# Changing a nanobody against a DUF86 domain-containing protein

The target is a DUF86 domain-containing protein from Methanoculleus.

Target sequence: MKRDSVYLAHILEEMEFIEAYFSGRSFEEIVRDEVMKRSVLRSLEVIGEASKNLSPEVRARYPDIPWNGMARMRDRLIHGYFSVRWELVLDVVQNEVPAAKPKIQAVYSALLSEEGRDR

Starting nanobody, numbered sequentially rather than by an antibody scheme: QVQLQESGGGLVQAGGSLKLSCTASGLAEGIVGMGWFRQIARKKREFVASIRVVLGLANYLDSVKGRFIISRDDAKNTLYLQMNSLKPEDTAVYYCAATRFRGAVMKESDVNYWGQGTQVTVSS

Predicted starting complex, target first:
């Protein structure tokens, strides 16, 4: 539970970065910029790794959140060693992340409340 | 080019369950969403459920929410619709759909690929 709020904070931090920096970008802007490509992939990776570390209890309590999809993002976005499916990356950053973020925010707030009572 | 093949339709009594499957074959590059639409006799196709292919965020028609569950199996390249607590009003031809369009909501006009449909009949 207390560790879960730390992982949720990491997920939210990366989702906020993605929204702030990539939500209005075109496909061409991202794929032509090595810094943008590396930063977006890094942010998605952090989200995936943090999701893997969430307790089964939190995941079971909030079944509307795509925990498995977040944890398995790399497998779904990358074919082979260097083959990134950029059209899917763009859909994630522009549609799926913004849709998931408020749900994650609500979970984070709930867990912080619980941790406050347990101190 | 993507080809979609539905299965799992049939006749079931009200209150029963069915699980629809849709196997995708061909070139699946650029598909960002999949879903189910249904056509009740002599009416326009209506949206039933959709799922985004990376995170798996799902959306549902209000009248099926809580009764129908959409899911995907990446390894089998198969889309599912678990239909529980079926009602006679759910009687329709169910179509698998796939889209390359990155809009937030899956509309019929955004669908790039359709299956041929599978009949679901719910008797009272």
């Amino acid at each position: 539970m207390k560790r879960d709020s730390v992982y949720l904070a990491h997920i939210l931090e990366e989702m906020e970065f993605i929204e702030a920096y990539f939500s209005g970008r075109s496909f061409e802007e991202i794929v032509r910029d090595e810094v943008m490509k590396r930063s977006v992939l890094r942010s998605l990776e952090v989200i995936g790794e943090a999701s893997k570390n969430l307790s089964p209890e939190v995941r079971a309590r909030y079944p509307d959140i795509p925990w498995n999809g977040m944890a398995r993002m790399r497998d779904r976005l990358i074919h082979g060693y260097f083959s990134v499916r950029w059209e899917l990356v763009l859909d994630v950053v522009q549609n799926e992340v913004p849709a998931a973020k408020p749900k994650i925010q609500a979970v984070y707030s709930a867990l912080l409340s619980e941790e406050g009572r347990d101190r | 080019q993507v080809q979609l093949q539905e299965s799992g339709g049939g006749l079931v009594q009200a209150g029963g369950s069915l699980k629809l499957s849709c196997t995708a074959s061909g070139l699946a590059e650029g598909i960002v969403g999949m879903g189910w639409f249904r056509q009740i006799a002599r009416k326009k196709r209506e949206f039933v459920a959709s799922i985004r292919v990376v995170l798996g965020l799902a959306n549902y028609l209000d009248s099926v929410k809580g009764r129908f569950i959409i899911s995907r199996d990446d390894a089998k390249n198969t889309l599912y619709l678990q239909m529980n607590s079926l009602k006679p009003e759910d009687t329709a031809v169910y179509y698998c759909a796939a889209t390359r369009f990155r809009g937030a909501v899956m509309k019929e006009s955004d669908v790039n690929y359709w299956g041929q449909g599978t009949q679901v009949t719910v008797s009272s």

All structures and outcomes here come from computational predictions of the interface, and none is measured.

## Candidate 1: G103I

Problem: What happens when G103I puts a branched, hydrophobic side chain into the nanobody's CDR3 loop?

Solution: The candidate ranks about the same as the starting design, which remains the running best. Like the glycine before it, Ile103 only grazes the target's Asn95, so the added carbons find little to pack against. A backbone hydrogen bond to Asn95 shifts from the binder's Arg102 to its Ala104.

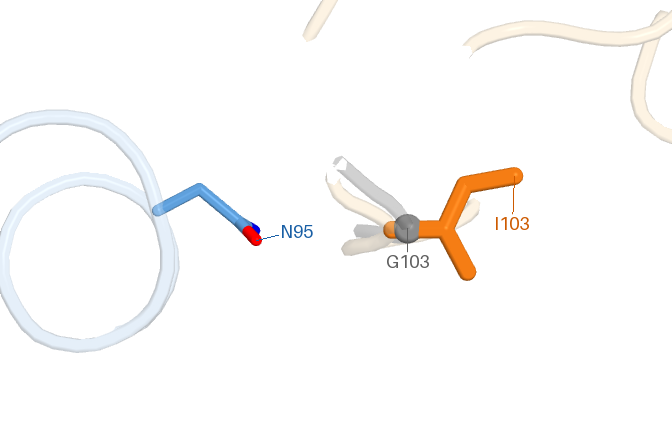
G103I beside target Asn95, with the old side chain in gray, the new one in orange and the target in blue. These views use one predicted model apiece and draw its polar contacts as dashes; the description keeps to bonds found in a majority of the models.

## Candidate 2: R102V

Problem: How does the design fare when R102V swaps a long, charged CDR3 residue for a short, nonpolar one?

Solution: It ranks worse, and arginine stays. Binder Arg102 rests against the target's Leu90 and Asp91 and makes a backbone hydrogen bond to Asn95. Valine keeps the packing but loses the bond, and new contacts from the binder's Arg52 and Val53 do not compensate. Removing a positive charge near the acidic Asp91 may also contribute.

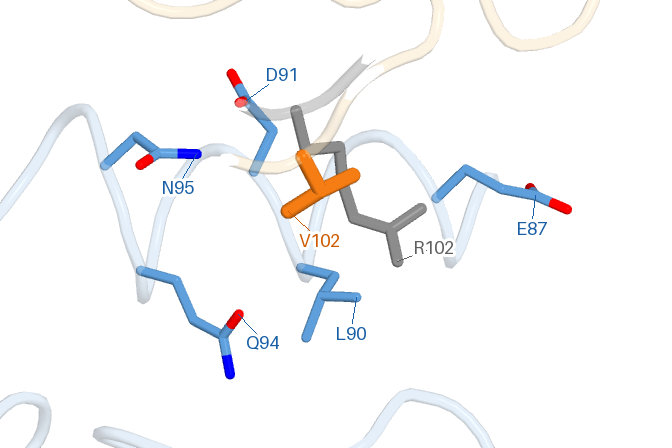
R102V with target Glu87, Leu90, Asp91, Gln94 and Asn95.

## Candidate 3: R52W/L55E

Problem: What does R52W/L55E do by bringing an aromatic ring and an acid into CDR2?

Solution: The pair ranks far worse and is dropped. In the running best, Arg52 forms a salt bridge with target Asp91, while Leu55 lies against target Pro66, Met70, Met73 and Glu96. The variant cannot be placed reliably on the target, so its contacts are unknown. Losing the bridge and pushing a charge into a largely nonpolar patch are both plausible causes.

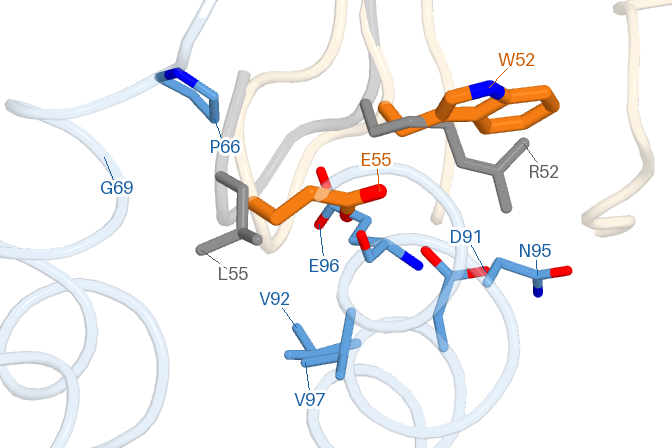
R52W/L55E laid onto the earlier design's pose, near target residues including Pro66, Asp91 and Glu96.

## Candidate 4: G56P/A104D

Problem: Where does G56P/A104D rank, with a proline in CDR2 and an aspartate in CDR3?

Solution: Far worse than the running best, so neither change is kept. Beforehand, binder Gly56 makes a backbone hydrogen bond to target Glu96, and binder Ala104 just brushes Asn95. Afterwards, the prediction settles on no dependable arrangement. Proline restricts the backbone and lacks an amide hydrogen, which could disrupt the Glu96 bond, but its effect cannot be separated from the aspartate's.

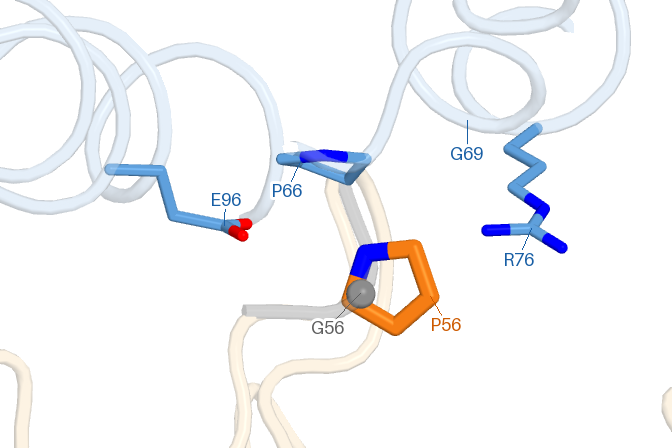
G56P with target Pro66, Gly69, Arg76 and Glu96.

## Candidate 5: R52W/G103V

Problem: What if the CDR2 tryptophan comes with a CDR3 valine instead, as R52W/G103V?

Solution: This combination is expected to reduce affinity sharply and is set aside. It removes the arginine that pairs with target Asp91 and a glycine that hardly meets target Asn95, leaving the binding geometry uncertain. Since isoleucine is tolerated at binder position 103 and both tryptophan candidates fare badly, suspicion falls on R52W, although it is never tested alone.

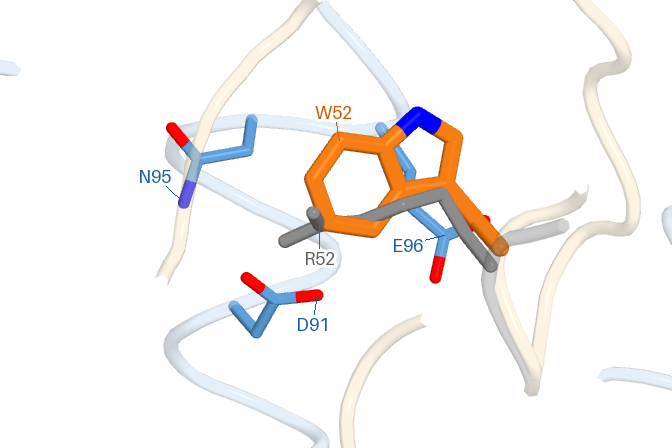
R52W with target Asp91, Asn95 and Glu96.

## Candidate 6: V32I/R52K

Problem: How do two conservative changes in CDR1 and CDR2, V32I/R52K, affect the design?

Solution: Together they rank better and become the running best. Ile32 sits against the target's Leu88 and Asp91, as valine does, and Lys52 preserves both the salt bridge to Asp91 and the packing against Glu96. In CDR3, Gly103 gains a backbone hydrogen bond to target Asp91, while Arg102 loses its bond to Asn95.

Both changed residues keep their partners, so the contacts offer no clear explanation. A snugger fit is possible, but neither change can take the credit alone.

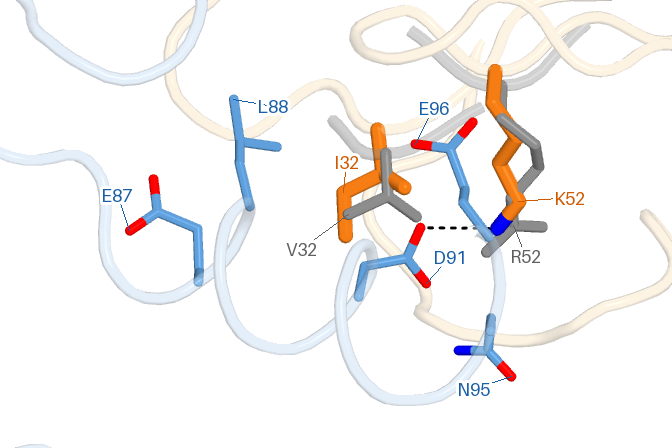
V32I/R52K with target Glu87, Leu88, Asp91, Asn95 and Glu96.

## Candidate 7: G103D

Problem: Does a negative charge in CDR3, introduced by G103D, make a difference?

Solution: Predicted affinity hardly moves, and glycine stays. Asp103 gives up the backbone hydrogen bond to target Asp91 and only skims that residue and Asn95. Meanwhile, binder Arg102 recovers its bond to Asn95, and binder Lys52 adds packing against Asp91. These gains and losses may roughly cancel.

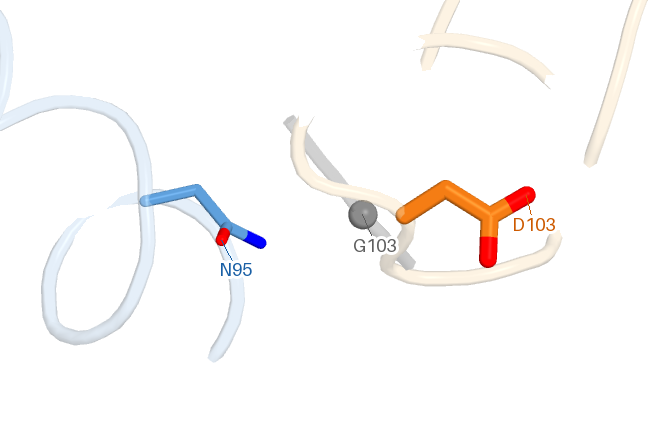
G103D beside target Asn95.

## Candidate 8: I31T

Problem: What comes of making CDR1 more polar with I31T?

Solution: The ranking is essentially unchanged, so the running best keeps Ile31. Isoleucine and threonine both make only glancing contact with the target's Leu88. The position probably lies too far toward the edge of the interface for this difference in polarity to matter.

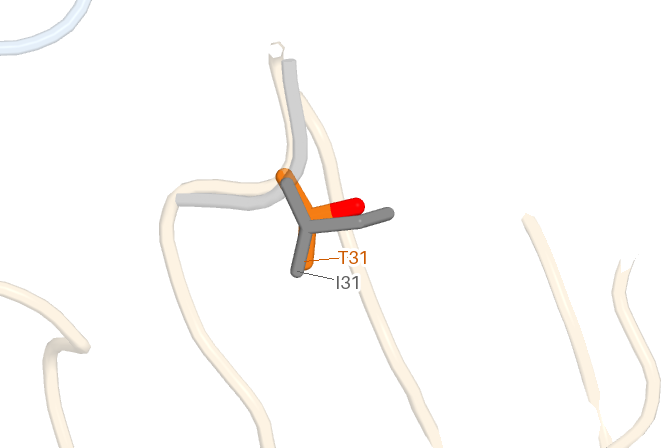
I31T, with no target residue close enough to be drawn.

## Candidate 9: V54H/L55T

Problem: How does CDR2 respond to two more polar side chains, V54H/L55T?

Solution: The candidate ranks far worse and is discarded. Binder Val54 normally nestles among the target's Met73, Leu77, Leu88 and Val92, with a backbone hydrogen bond to Arg76. Its neighbor Leu55 covers target Met70, Met73 and Glu96. No trustworthy pose emerges for the variant. Histidine and threonine probably suit this greasy surface poorly, though their separate effects are unknown.

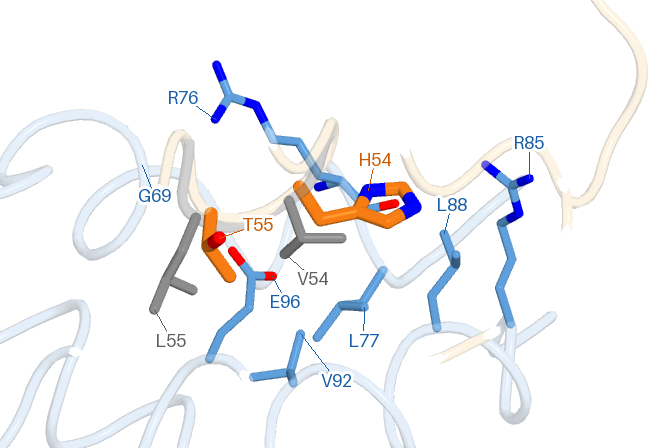
V54H/L55T laid onto the earlier design's pose, near target residues including Arg76, Leu77, Leu88 and Val92.

## Candidate 10: L55A

Problem: What happens when L55A trims a CDR2 leucine to a methyl group?

Solution: The design ranks about level with the running best, and the change is not adopted. Ala55 still touches the target's Met70 and Met73 and keeps its backbone hydrogen bond to Glu96, though it stops packing against that residue. Binder Leu57 gains its own backbone bond to Glu96, which may offset the loss.

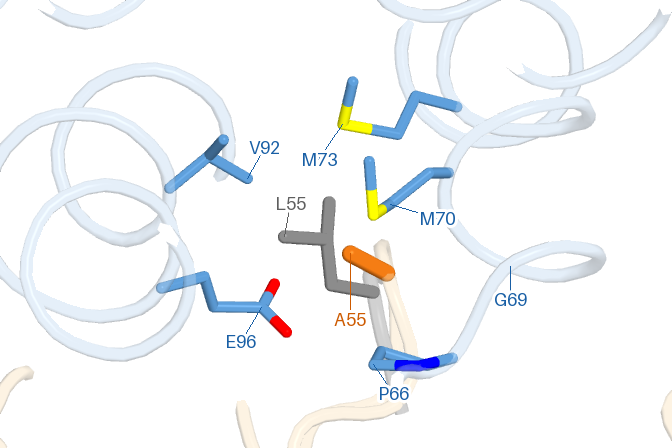
L55A with target residues including Met70, Met73, Val92 and Glu96.

## Candidate 11: L55M

Problem: What about a longer, unbranched side chain at the same position, L55M?

Solution: This change is expected to enhance affinity, and it joins the running best. Met55 retains leucine's contacts with the target's Met70, Met73 and Glu96 and also reaches Val92. Binder Leu57 again gains a backbone hydrogen bond to Glu96. Because that bond also appears with alanine, which brings no improvement, the flexible methionine's fuller coverage of the nonpolar patch is the likelier explanation.

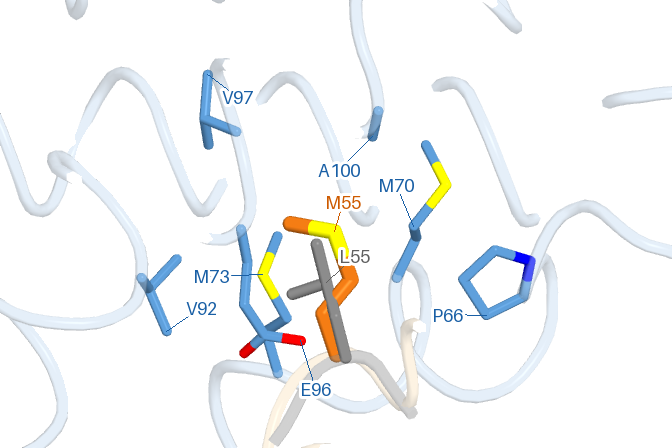
L55M with target residues including Met70, Met73, Val92 and Glu96.

## Candidate 12: L57M

Problem: How does the same swap play out farther along CDR2, as L57M?

Solution: It ranks better and is carried forward. Binder Leu57 lies against the target's Pro66, Glu96, Ala99 and Ala100. Met57 holds those contacts and the backbone hydrogen bond to Glu96, and extends to target Lys103. Lysine has a long hydrocarbon stem beneath its charge, so it may offer methionine extra surface to pack against.

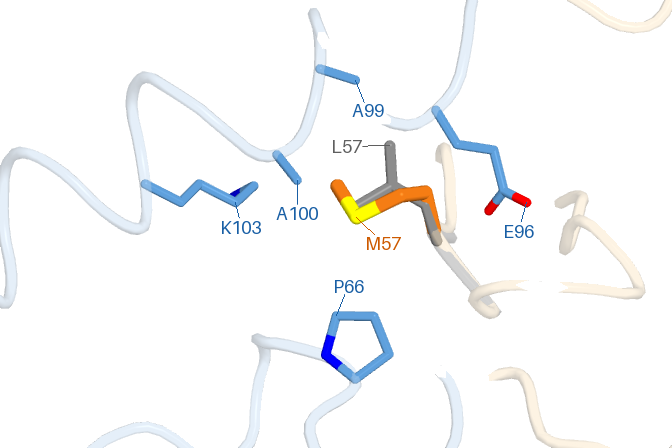
L57M with target Pro66, Glu96, Ala99, Ala100 and Lys103.

## Candidate 13: V53S/E108V

Problem: What is the effect of V53S/E108V, which adds a hydroxyl to CDR2 and removes an acid from CDR3?

Solution: The pair ranks worse, leaving the running best as it is. Binder residue 53 scarcely reaches target Arg76 as either valine or serine, and residue 108 has no consistent target contact in either form. Elsewhere, binder Gly103 loses its backbone hydrogen bond to target Asp91, while Lys52 gains packing there. The contacts at the changed positions do not explain the decline.

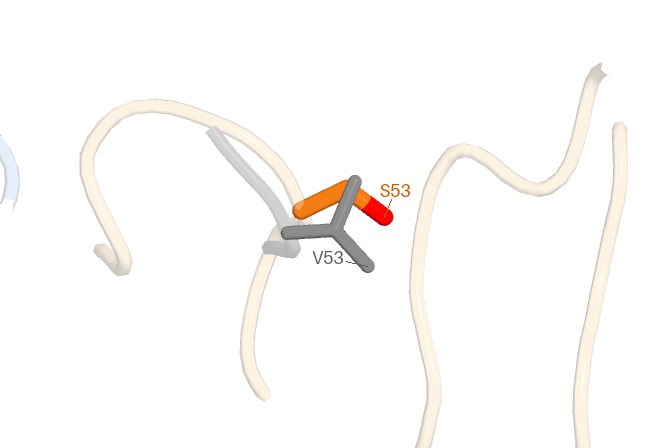
V53S, with no target residue near enough to show.

## Candidate 14: I32T/K52E

Problem: Where does I32T/K52E land, combining a polar CDR1 residue with a charge reversal in CDR2?

Solution: It is expected to reduce affinity greatly and is not kept. The Lys52 salt bridge disappears, and Glu52 places a negative charge near the target's Asp91 and Glu96. Thr32 still meets Asp91 but loses target Leu88. Among the binder's backbone hydrogen bonds, Val54 gains one to Glu96 and Ala104 loses one to Asn95. Charge repulsion is a likely cause, though the lost hydrophobic packing may share the blame.

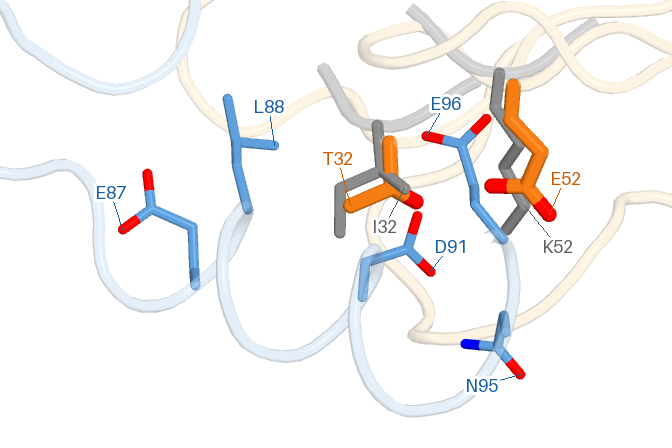
I32T/K52E with target Glu87, Leu88, Asp91, Asn95 and Glu96.

## Candidate 15: M55I

Problem: Does side-chain shape matter when M55I puts a branched residue back into this CDR2 position?

Solution: The two designs rank about equally, and methionine stays. Ile55 keeps the target's Met70, Met73, Val92 and Glu96 as partners and adds Pro66. At target Asp91, binder Lys52 gains packing and Gly103 loses its backbone bond. Both isoleucine and methionine reach Val92, which fits the idea that covering this patch matters more than the exact shape.

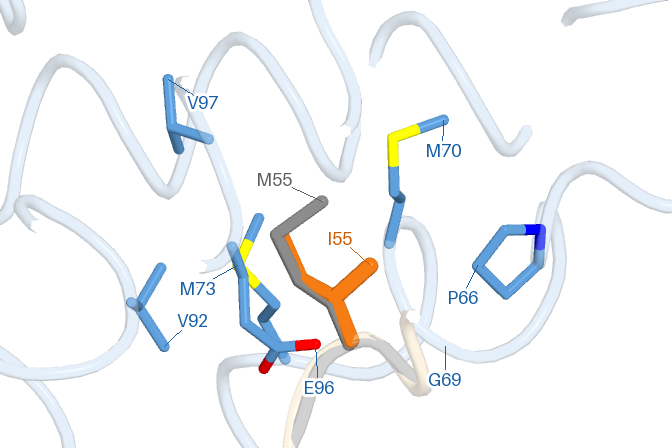
M55I with target residues including Pro66, Met70, Met73 and Val92.

## Candidate 16: V53S

Problem: What does the CDR2 change V53S do on its own?

Solution: It leaves the ranking about where it is, so Val53 remains. Serine, like valine, only brushes the target's Arg76. This suggests that the decline with V53S/E108V comes from E108V or from the combination, perhaps through an indirect effect on the shape of CDR3.

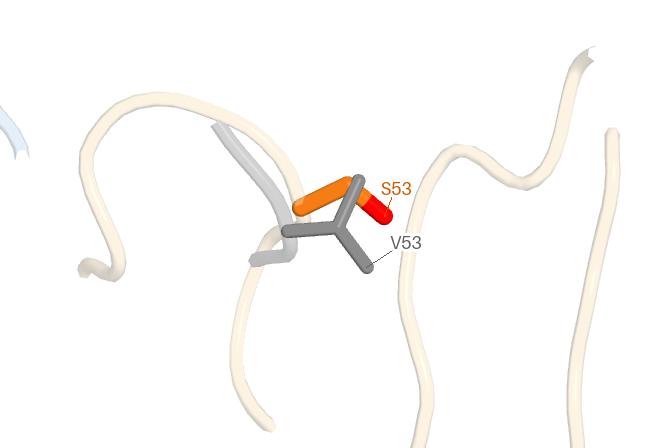
V53S, with no target residue within drawing distance.

## Candidate 17: G56D

Problem: What follows when G56D gives a CDR2 glycine an acidic side chain?

Solution: The candidate ranks worse, and glycine is retained. Asp56 keeps the backbone hydrogen bond to target Glu96, packs against Gly69 and forms a salt bridge with Arg76. The binder's framework residue Asp74 also gains a bridge to target Arg72. However, binder Met55 loses contact with target Met70.

The added side chain may nudge the loop away from its preferred fit. Salt bridges also carry the cost of stripping water from their charges, so adding them need not help.

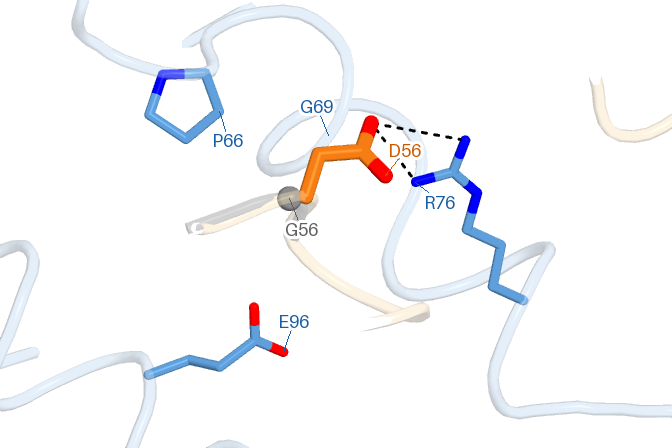
G56D with target Pro66, Gly69, Arg76 and Glu96.

## The final design

The overall best is candidate 12, which carries V32I/R52K/L55M/L57M. It ranks far better than the starting nanobody, and its interface is predicted with confidence.

Final sequence: QVQLQESGGGLVQAGGSLKLSCTASGLAEGIIGMGWFRQIARKKREFVASIKVVMGMANYLDSVKGRFIISRDDAKNTLYLQMNSLKPEDTAVYYCAATRFRGAVMKESDVNYWGQGTQVTVSS

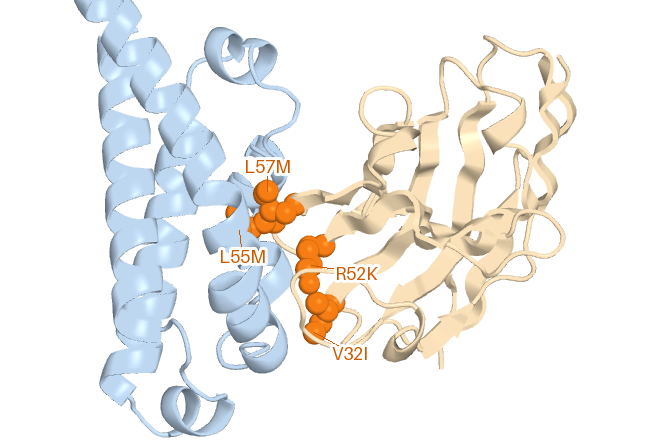
The whole final complex, with the target in pale blue, the binder in pale orange and the side chains that differ from the start as orange spheres.

## What this target wants from a binder

The predictions favor a CDR2 that combines a positive charge with hydrophobic packing. Lys52 pairs with target Asp91, and the compact Val54 fits among target Met73, Leu77, Leu88 and Val92. Binder position 55 does best with methionine or isoleucine, spanning the target's Met70, Met73 and Val92. At position 57, methionine is favored over leucine and stretches from target Pro66 to Lys103. Glycine is preferred between them, and all three residues make backbone hydrogen bonds to target Glu96.

Around this core, Ile32 covers target Leu88 and Asp91, and framework Asp74 pairs with target Arg76. In CDR3, arginine is favored over valine at position 102, against target Leu90 and Asp91, while Gly103 and Ala104 supply backbone bonds. The single changes tried at binder positions 31, 53 and 103 make little difference.

The predictions argue against aspartate at binder position 56. They also disfavor designs with tryptophan or glutamate at 52, polar residues at 54 and 55, proline at 56 or valine at 108, although that evidence comes only from paired changes. What they favor is modest adjustment that extends nonpolar contact while keeping a positive charge beside the target's Asp91.